Mutations in an antibody Fv directed at a copper ion-binding protein

The target was the COP-associated protein, a copper ion-binding protein from Actinomycetota: MSTTTATVTGMTCGCCVNKVRDKVGALPGVTDVAVDLDSGTVTVDGAPVERQALADAVAAAGFALAD

The starting antibody Fv was: VH: EVQLQESGAELVRPGTSVKMSCKAAGYTFISRALGWVKQRPGHGLEWIGDIRRFIRFINYNEKFKGKATLTADTSSSTAYMQLSSLTSEDSALYYCARMYKGDTISFDYWGQGTLVTVSA VL: DIVMTQSPASLSASVGETVTITCRASENVDNYLTWYQQKQGKSPQLLVYNANNLGEGVPSRFSGSGSGTQFSLKINSLQPEDFGSYYCQHDYEPPLTFGTGTKLEIK

The two are predicted to dock like this:
Amino acid sequence: MSTTTATVTGMTCGCCVNKVRDKVGALPGVTDVAVDLDSGTVTVDGAPVERQALADAVAAAGFALAD
Amino acid sequence: EVQLQESGAELVRPGTSVKMSCKAAGYTFISRALGWVKQRPGHGLEWIGDIRRFIRFINYNEKFKGKATLTADTSSSTAYMQLSSLTSEDSALYYCARMYKGDTISFDYWGQGTLVTVSA
Amino acid sequence: DIVMTQSPASLSASVGETVTITCRASENVDNYLTWYQQKQGKSPQLLVYNANNLGEGVPSRFSGSGSGTQFSLKINSLQPEDFGSYYCQHDYEPPLTFGTGTKLEIK
Repeated sequence: MSTTTATVTGMTCGCCVNKVRDKVGALPGVTDVAVDLDSGTVTVDGAPVERQALADAVAAAGFALAD
Repeated sequence: EVQLQESGAELVRPGTSVKMSCKAAGYTFISRALGWVKQRPGHGLEWIGDIRRFIRFINYNEKFKGKATLTADTSSSTAYMQLSSLTSEDSALYYCARMYKGDTISFDYWGQGTLVTVSA
Repeated sequence: DIVMTQSPASLSASVGETVTITCRASENVDNYLTWYQQKQGKSPQLLVYNANNLGEGVPSRFSGSGSGTQFSLKINSLQPEDFGSYYCQHDYEPPLTFGTGTKLEIK
């Protein structure tokens, strides 16, 4: 069990949150995805997630990692 | 204690511009987004946009693009809104408001409002 | 734009009564619905976020419910400080819009 935190750019509203949760939540071993819109912070709990896999999921949602 | 102190009332002529300020205190300015809301009697509340300094993002209501310009000065913990090409429809009370944390755009602290009156 | 329609537009009630205010969205907003209270001459204050979560320091006599297109704010055992205007707001998709408002007056 681990927690991964990343900053995502481009999220404007609740529909963006839904897209990020859907794509990131589908990654193997992910149990929870929390989004903070004002900071762009996405927190991922569960099995460890590789940075590239997270970046790909965020891109599939229509957004980009900032760090 | 969180405070948002807005600039004073403005009486201005049609066709001019006005720039109002919102000075934040009691929290780390860059860590929280600020939104702007218009309130007119009989027209309720209208969201103008928000400025998210941490991720350098400005989100405008399409209706207010070209009318409103949002900026901020991190060194003075102050956000600004400029309204251009003023008409009587711009006469309103304008609030700045701090965005609440989480997955929703909600505003937890509001300034006292800046009253703008556009009069010929 | 998603239109948020509140009912009733105004309501008179006595201290101690329970009231319910409704908010209807013209399109689905999931649970991206916020309630504000605005006392006369004052700035709005956050009451409820994500449809049913109380804001910090908000009394438990307030409760929010609903999802999708229909939402309610219930105020149990009204207190003198509860009179004022109430607004809903969605943030499902741009632009964020506010409801038409409900004015709660003392009977």

The site comprised the target's loop from Thr9 to Cys13, the adjoining helix bearing Gly14, Cys15, Val17, Asn18 and Arg21, and the stretch from Val35 to Thr41. All structures and binding effects were computed with a model, and none was measured. Numbering is sequential along each chain; antibody residues are marked heavy or light, and unmarked residues belong to the target. Each mutant was made from and compared with the best design so far, the reference.

The first mutant had tyrosine in place of heavy Phe54, leucine of heavy Asp103, phenylalanine of light Tyr32 and tyrosine of light Glu93. Heavy Phe54 had rested on Ser39, and light Glu93 had grazed Cys13 and Cys15. Heavy Asp103 had formed a salt bridge with Arg21, while light Tyr32 had hydrogen-bonded to Gly14 and Asn18. Predicted affinity was far lower, and the complex could not be modelled reliably. Removing both a carboxylate and a hydroxyl beside the helix may have been responsible.

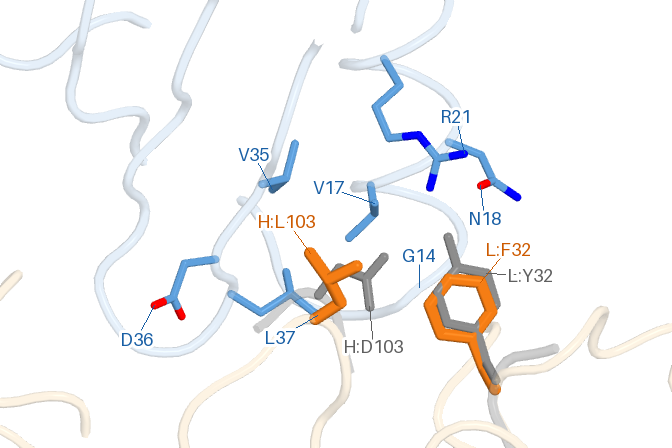
Leucine at heavy 103 and phenylalanine at light 32 near Gly14, Asn18 and Arg21, with old side chains gray, new ones orange and target residues blue. These views use one predicted model apiece and draw its polar contacts as dashes; only those that persist from model to model count as bonds in the text.

Tryptophan in place of heavy Phe54, beside Ser39, was paired with glycine in place of heavy Asp103, the partner of Arg21. The modelled interface deteriorated sharply, leaving no dependable structure. Glycine offers neither charge nor side-chain packing, although the bulkier tryptophan could also have contributed.

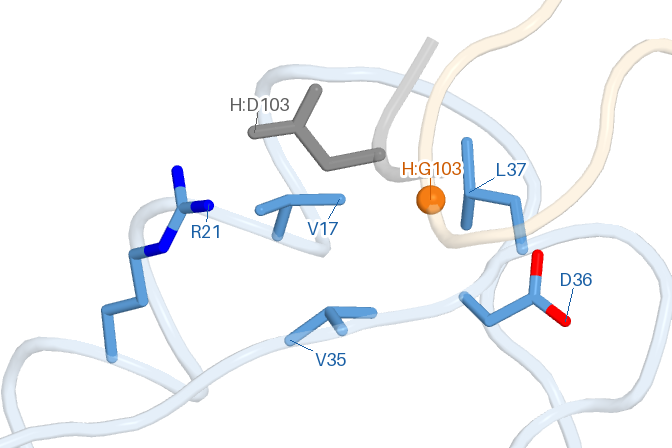
Glycine at heavy 103 near Val17, Arg21 and Val35, overlaid on the reference pose.

A single mutation put isoleucine in place of light Tyr32, which had lain against Gly14 and Asn18 and hydrogen-bonded to both. Predicted affinity fell steeply, and the binding mode became uncertain. A short, branched hydrocarbon presumably could not replace a flat ring tipped with a hydroxyl.

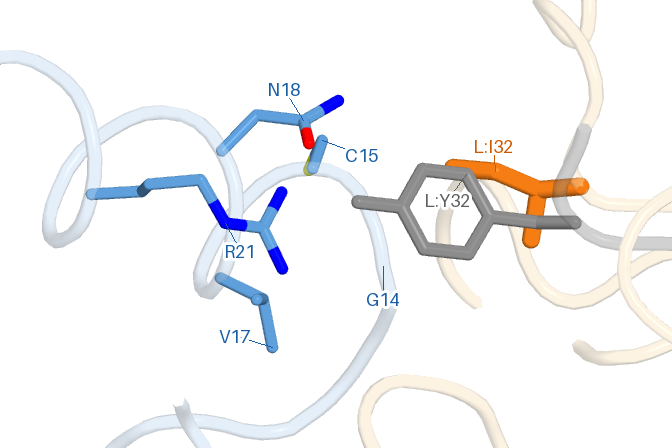
Isoleucine at light 32 near Gly14 and Asn18.

Leucine in place of the same light Tyr32 was combined with phenylalanine in place of light Pro94, which had rested on Cys13. Predicted affinity was lower. The phenylalanine covered Thr12 and Cys13, but the leucine reached only Gly14 and made no hydrogen bonds. Heavy Arg32 also lost its salt bridge to Asp38, and heavy Arg52 its bond to Met11. Added packing apparently did not repay the polar losses.

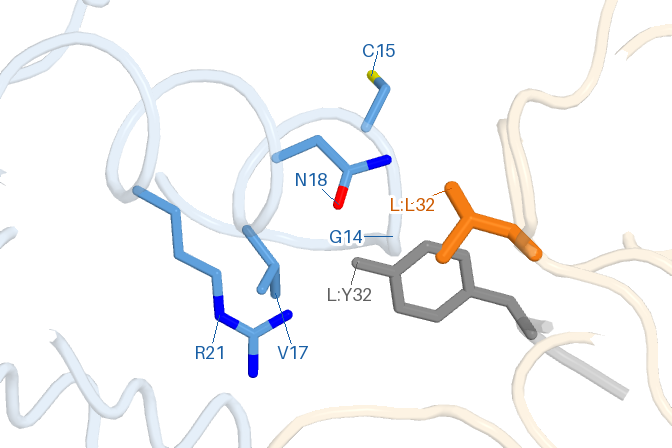
Leucine at light 32 near Gly14 and Asn18.

The next mutant carried glycine in place of heavy Ala33, which had brushed Asp38, and arginine in place of light Pro94, against Cys13. The modelled interface improved, and this became the reference. The glycine backbone hydrogen-bonded to Asp38, and heavy Arg52 settled against that residue, although the heavy Arg32 salt bridge disappeared. The new arginine only skimmed Thr12 and Cys13. Removing a methyl group may have let Asp38 approach the backbone, but the mutations were not tested separately.

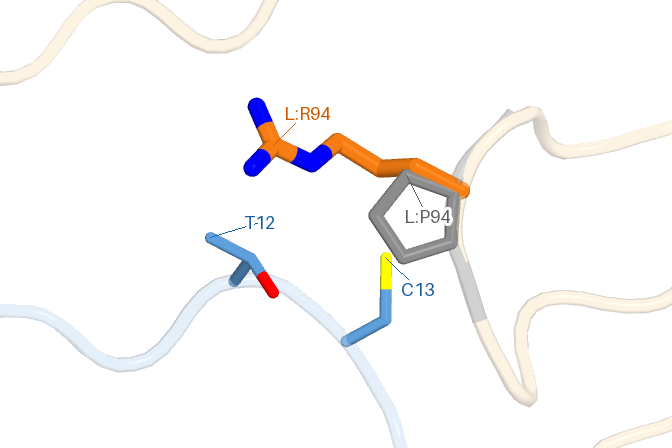
Arginine at light 94 beside Thr12 and Cys13.

Methionine was put in place of light Asp30, a hydrogen-bond partner of Asn18. Predicted affinity dropped. The methionine touched Asn18 without bonding to it, suggesting that this amide was better served by a polar neighbour.

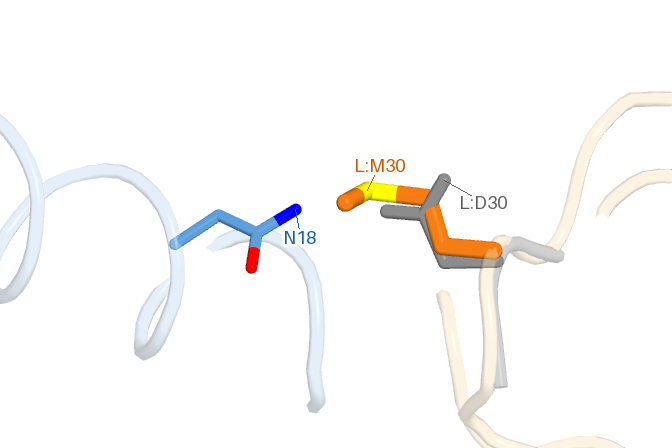
Methionine at light 30 beside Asn18.

Another mutant had aspartate in place of heavy Gly33, valine of heavy Ile55, tryptophan of heavy Phe57 and tyrosine of light Arg94. The glycine had bonded to Asp38, the isoleucine had skirted Leu37 to Gly40, and the other two had lain near Thr12. The modelled interface deteriorated greatly, with no trustworthy placement of the antibody. Repulsion between the new aspartate and Asp38 was one plausible cause.

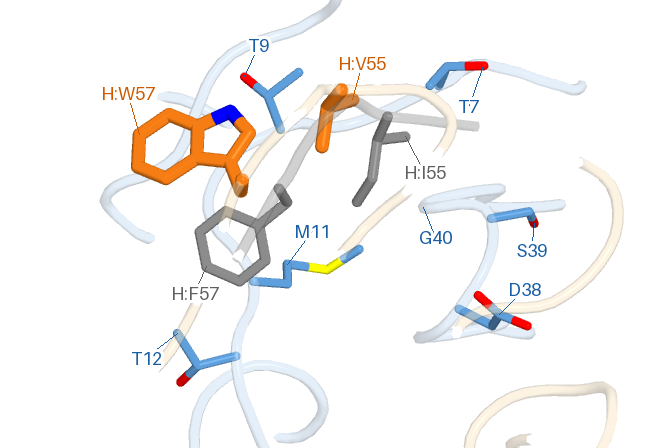
Tryptophan at heavy 57 and valine at heavy 55 near Thr9, Thr12 and Ser39, overlaid on the reference pose.

Arginine in place of heavy Met99, glutamate of heavy Lys101 and glutamine of heavy Gly102 accompanied asparagine in place of light Tyr32. The original heavy residues had lined Asp36 to Asp38, the glycine bonding through its backbone to Asp36 and Leu37; the tyrosine had held Gly14 and Asn18. Predicted affinity was much lower, and no reliable complex emerged. Crowding at the glycine, negative charge near Asp36 and loss of the ring were all possible causes.

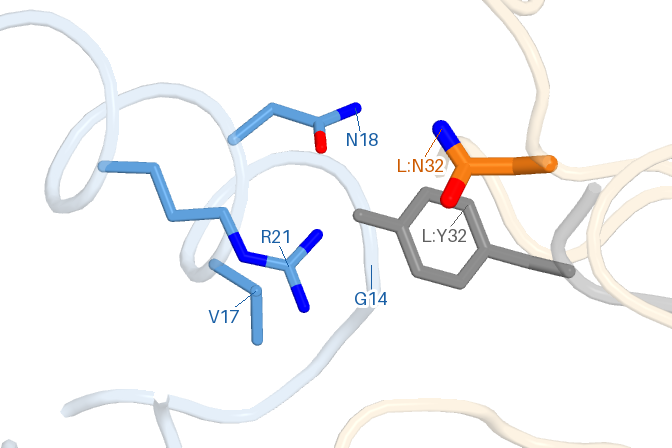
Asparagine at light 32 near Gly14 and Asn18.

Threonine went in place of heavy Ile105, which had contacted Cys13 and Leu37, and valine in place of light Leu96, at the edge of Cys13. The modelled interface deteriorated severely, and the pose was unresolved. Both side chains shrank, perhaps leaving a nonpolar patch underfilled.

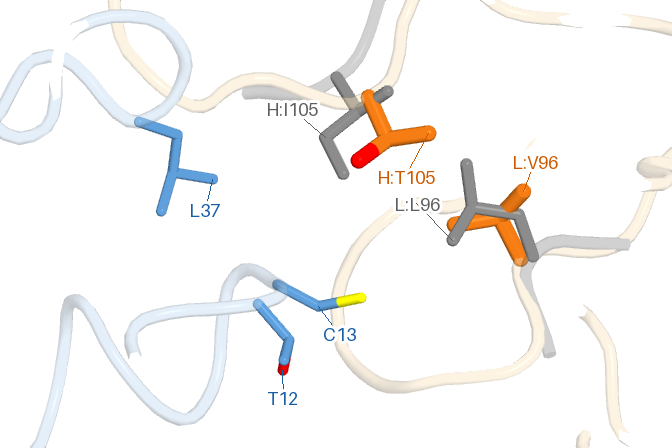
Threonine at heavy 105 and valine at light 96 near Cys13 and Leu37, overlaid on the reference pose.

One mutant placed lysine at heavy Phe54, threonine at heavy Ile55, and isoleucine at both heavy Met99 and heavy Tyr100. The first two had bordered Ser39, the methionine had lain against Asp38, and the tyrosine had made no lasting contact. Predicted affinity was higher, and all four mutations passed into the reference. Neither lysine nor threonine held a persistent contact, while heavy Ile99 kept the packing on Asp38 and heavy Ile100 just reached it. Polar residues may have suited the exposed rim, but the contacts did not explain the gain.

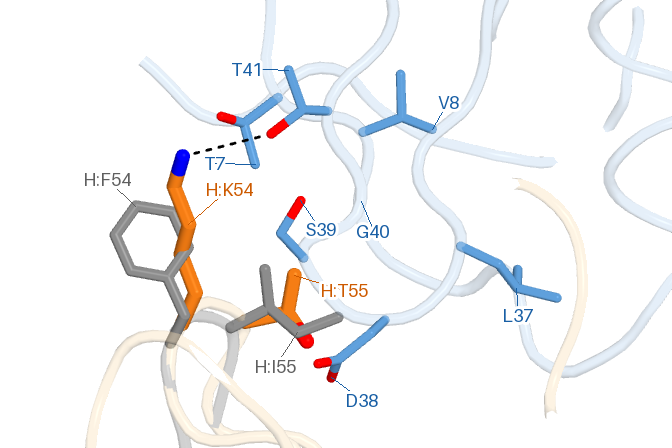
Threonine at heavy 55 and lysine at heavy 54 near Asp38, Ser39 and Thr41.

Tryptophan in place of light Tyr32 was tried with phenylalanine in place of light Asp91; both original residues had hydrogen-bonded to Gly14. Predicted affinity declined sharply. The phenylalanine kept the backbone bond and added contact with Cys13. The tryptophan lay on Gly14 and Val17 but lacked both of the tyrosine's hydrogen bonds, which probably mattered more than the added surface.

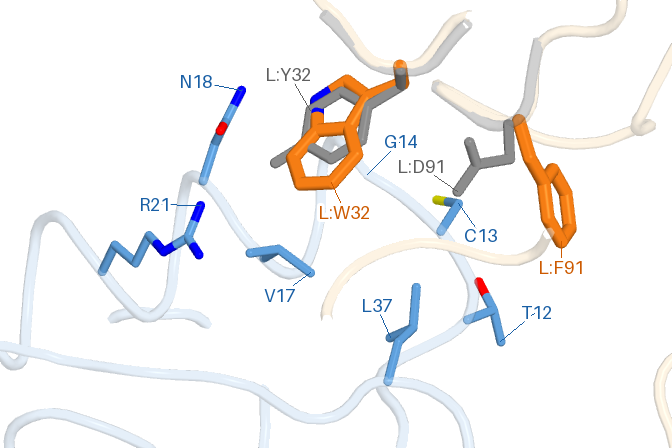
Tryptophan at light 32 and phenylalanine at light 91 near Cys13, Gly14, Val17 and Asn18.

Glutamate was introduced in place of both heavy Asp103, partner of Arg21 and Val35, and light Asp30, partner of Asn18. The modelled interface deteriorated. The salt bridge and the bond to Asn18 survived, but the backbone bond to Val35 was lost, as was the packing of light Tyr32 on Asn18. Side-chain length therefore seemed to matter as well as charge.

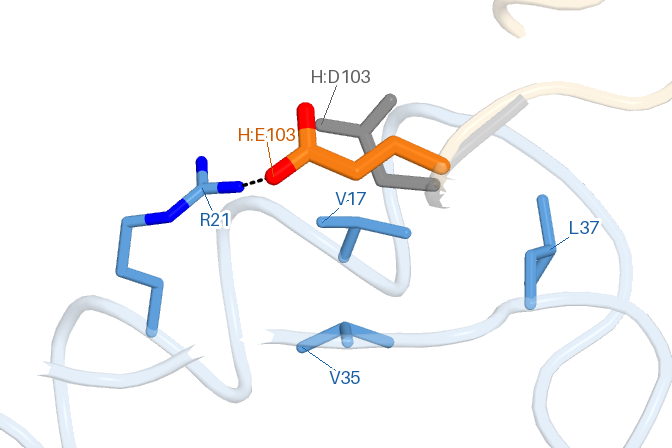
Glutamate at heavy 103 near Val17, Arg21 and Val35.

A further mutant had lysine in place of heavy Ser31, which had grazed Asp38, with valine in place of light Tyr32, phenylalanine of light Tyr92 and tyrosine of light Glu93. These light residues had flanked Gly14 and Cys15. Predicted affinity was far lower, with no credible binding mode. Given the earlier isoleucine result, the similarly branched valine could have been sufficient cause.

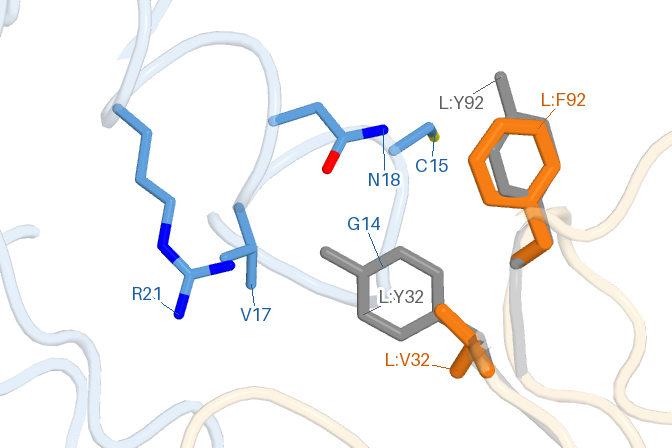
Phenylalanine at light 92 and valine at light 32 near Gly14, Cys15 and Asn18, overlaid on the reference pose.

Lysines in place of heavy Arg52 and light Arg94 came with isoleucine in place of heavy Thr104 and glutamate of light Asp91. Heavy Arg52 had bonded to the Thr12 backbone, and light Arg94 had covered Thr12 and Cys13; the threonine had brushed Leu37, and the aspartate had bonded to Gly14. The modelled interface deteriorated greatly, and its geometry was uncertain. At heavy 52, lysine may have lacked arginine's reach and spread of hydrogen-bond donors.

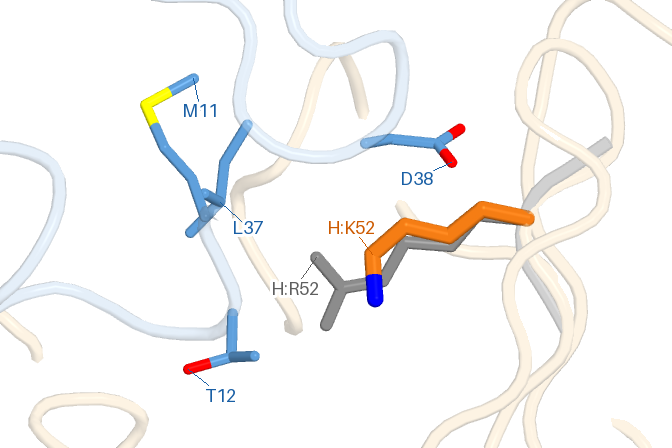
Lysine at heavy 52 near Met11, Thr12 and Asp38, overlaid on the reference pose.

The same mutations of heavy Arg52 and heavy Thr104 were joined by tyrosine in place of heavy Gly102 and glycine in place of light Asp91, whose backbones had bonded to Asp36 and Leu37, and to Gly14, respectively. Predicted affinity was much lower, and the model found no settled arrangement. The shared mutations were suspects, as was a large ring where the backbones ran close together.

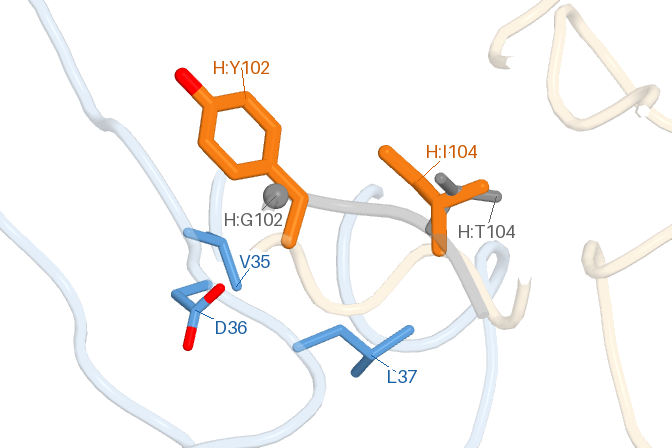
Tyrosine at heavy 102 and isoleucine at heavy 104 near Val35, Asp36 and Leu37, overlaid on the reference pose.

Lysine alone was put in place of light Arg94, against Thr12 and Cys13. Predicted affinity rose, making this mutant the reference. The lysine kept both contacts, while heavy Arg52 regained a bond to the Leu37 backbone and heavy Thr55 and heavy Phe57 met Thr9. The slimmer side chain may have let neighbouring loops settle.

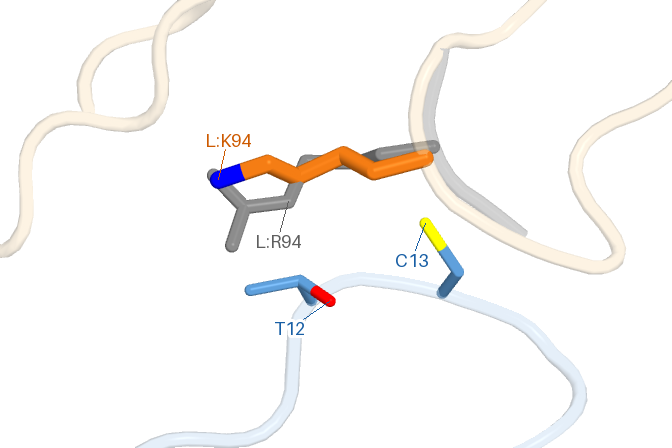
Lysine at light 94 beside Thr12 and Cys13.

Threonine in place of heavy Ile30, which had no regular contact, was combined with isoleucine in place of heavy Thr55, methionine of heavy Ile99 and tryptophan of light Tyr32. These three had touched Thr9, Asp38 and the helix, respectively. The modelled interface deteriorated sharply. The tryptophan covered Gly14, Val17 and Asn18 without hydrogen bonds, and bonds from heavy Lys54 to Thr41 and heavy Asp103 to Val35 vanished. A new salt bridge from heavy Lys101 to Asp36 apparently did not compensate.

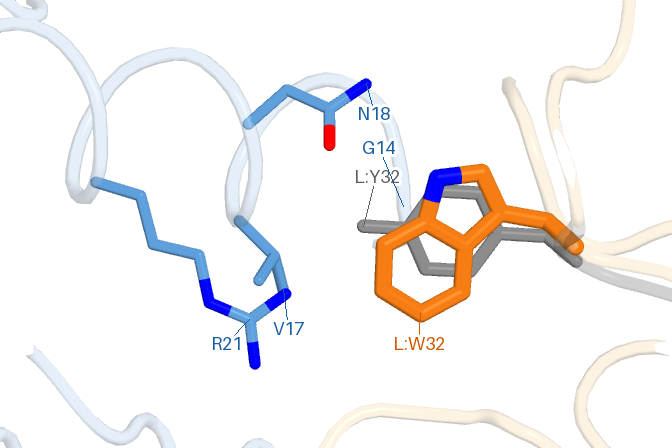
Tryptophan at light 32 near Gly14, Val17 and Asn18.

The best design had a confidently modelled interface and far higher predicted affinity than the start. It carried heavy Gly33, Lys54, Thr55, Ile99 and Ile100, with light Lys94: VH: EVQLQESGAELVRPGTSVKMSCKAAGYTFISRGLGWVKQRPGHGLEWIGDIRRKTRFINYNEKFKGKATLTADTSSSTAYMQLSSLTSEDSALYYCARIIKGDTISFDYWGQGTLVTVSA VL: DIVMTQSPASLSASVGETVTITCRASENVDNYLTWYQQKQGKSPQLLVYNANNLGEGVPSRFSGSGSGTQFSLKINSLQPEDFGSYYCQHDYEKPLTFGTGTKLEIK

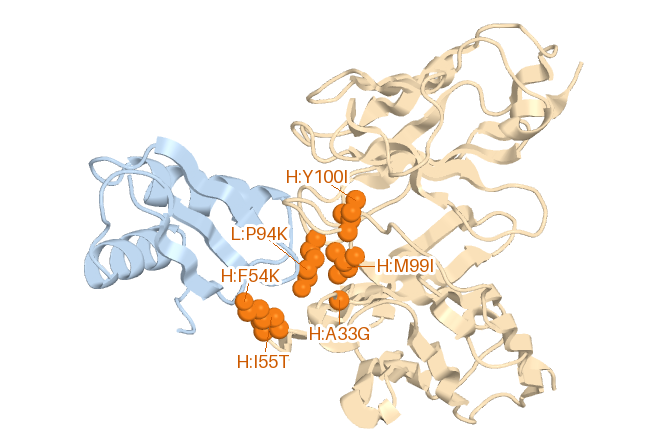
The final complex, with the target pale blue, the antibody pale orange and mutated side chains as orange spheres.

Against the target's helix, the predictions favored tyrosine at light 32, bonding to Gly14 and Asn18, with aspartates at light 30 for Asn18 and heavy 103 for Arg21. Backbone bonds from light 91 and 92 held Gly14 and Cys15, and lysine suited light 94 better than arginine. Along Asp36 to Asp38, the preferred design used glycines at heavy 33 and 102 for close backbone approach and isoleucine at heavy 105 against Leu37. Arginine at heavy 52 bridged the two target loops, while polar residues at heavy 54 and 55 occupied the rim.

The predictions most clearly disfavored replacing light Tyr32 with isoleucine or light Asp30 with methionine. Evidence from combined mutations also argued against any other replacement tried at light 32, longer acidic side chains at light 30 and heavy 103, side chains at the two glycines, and smaller residues around Cys13 and Leu37.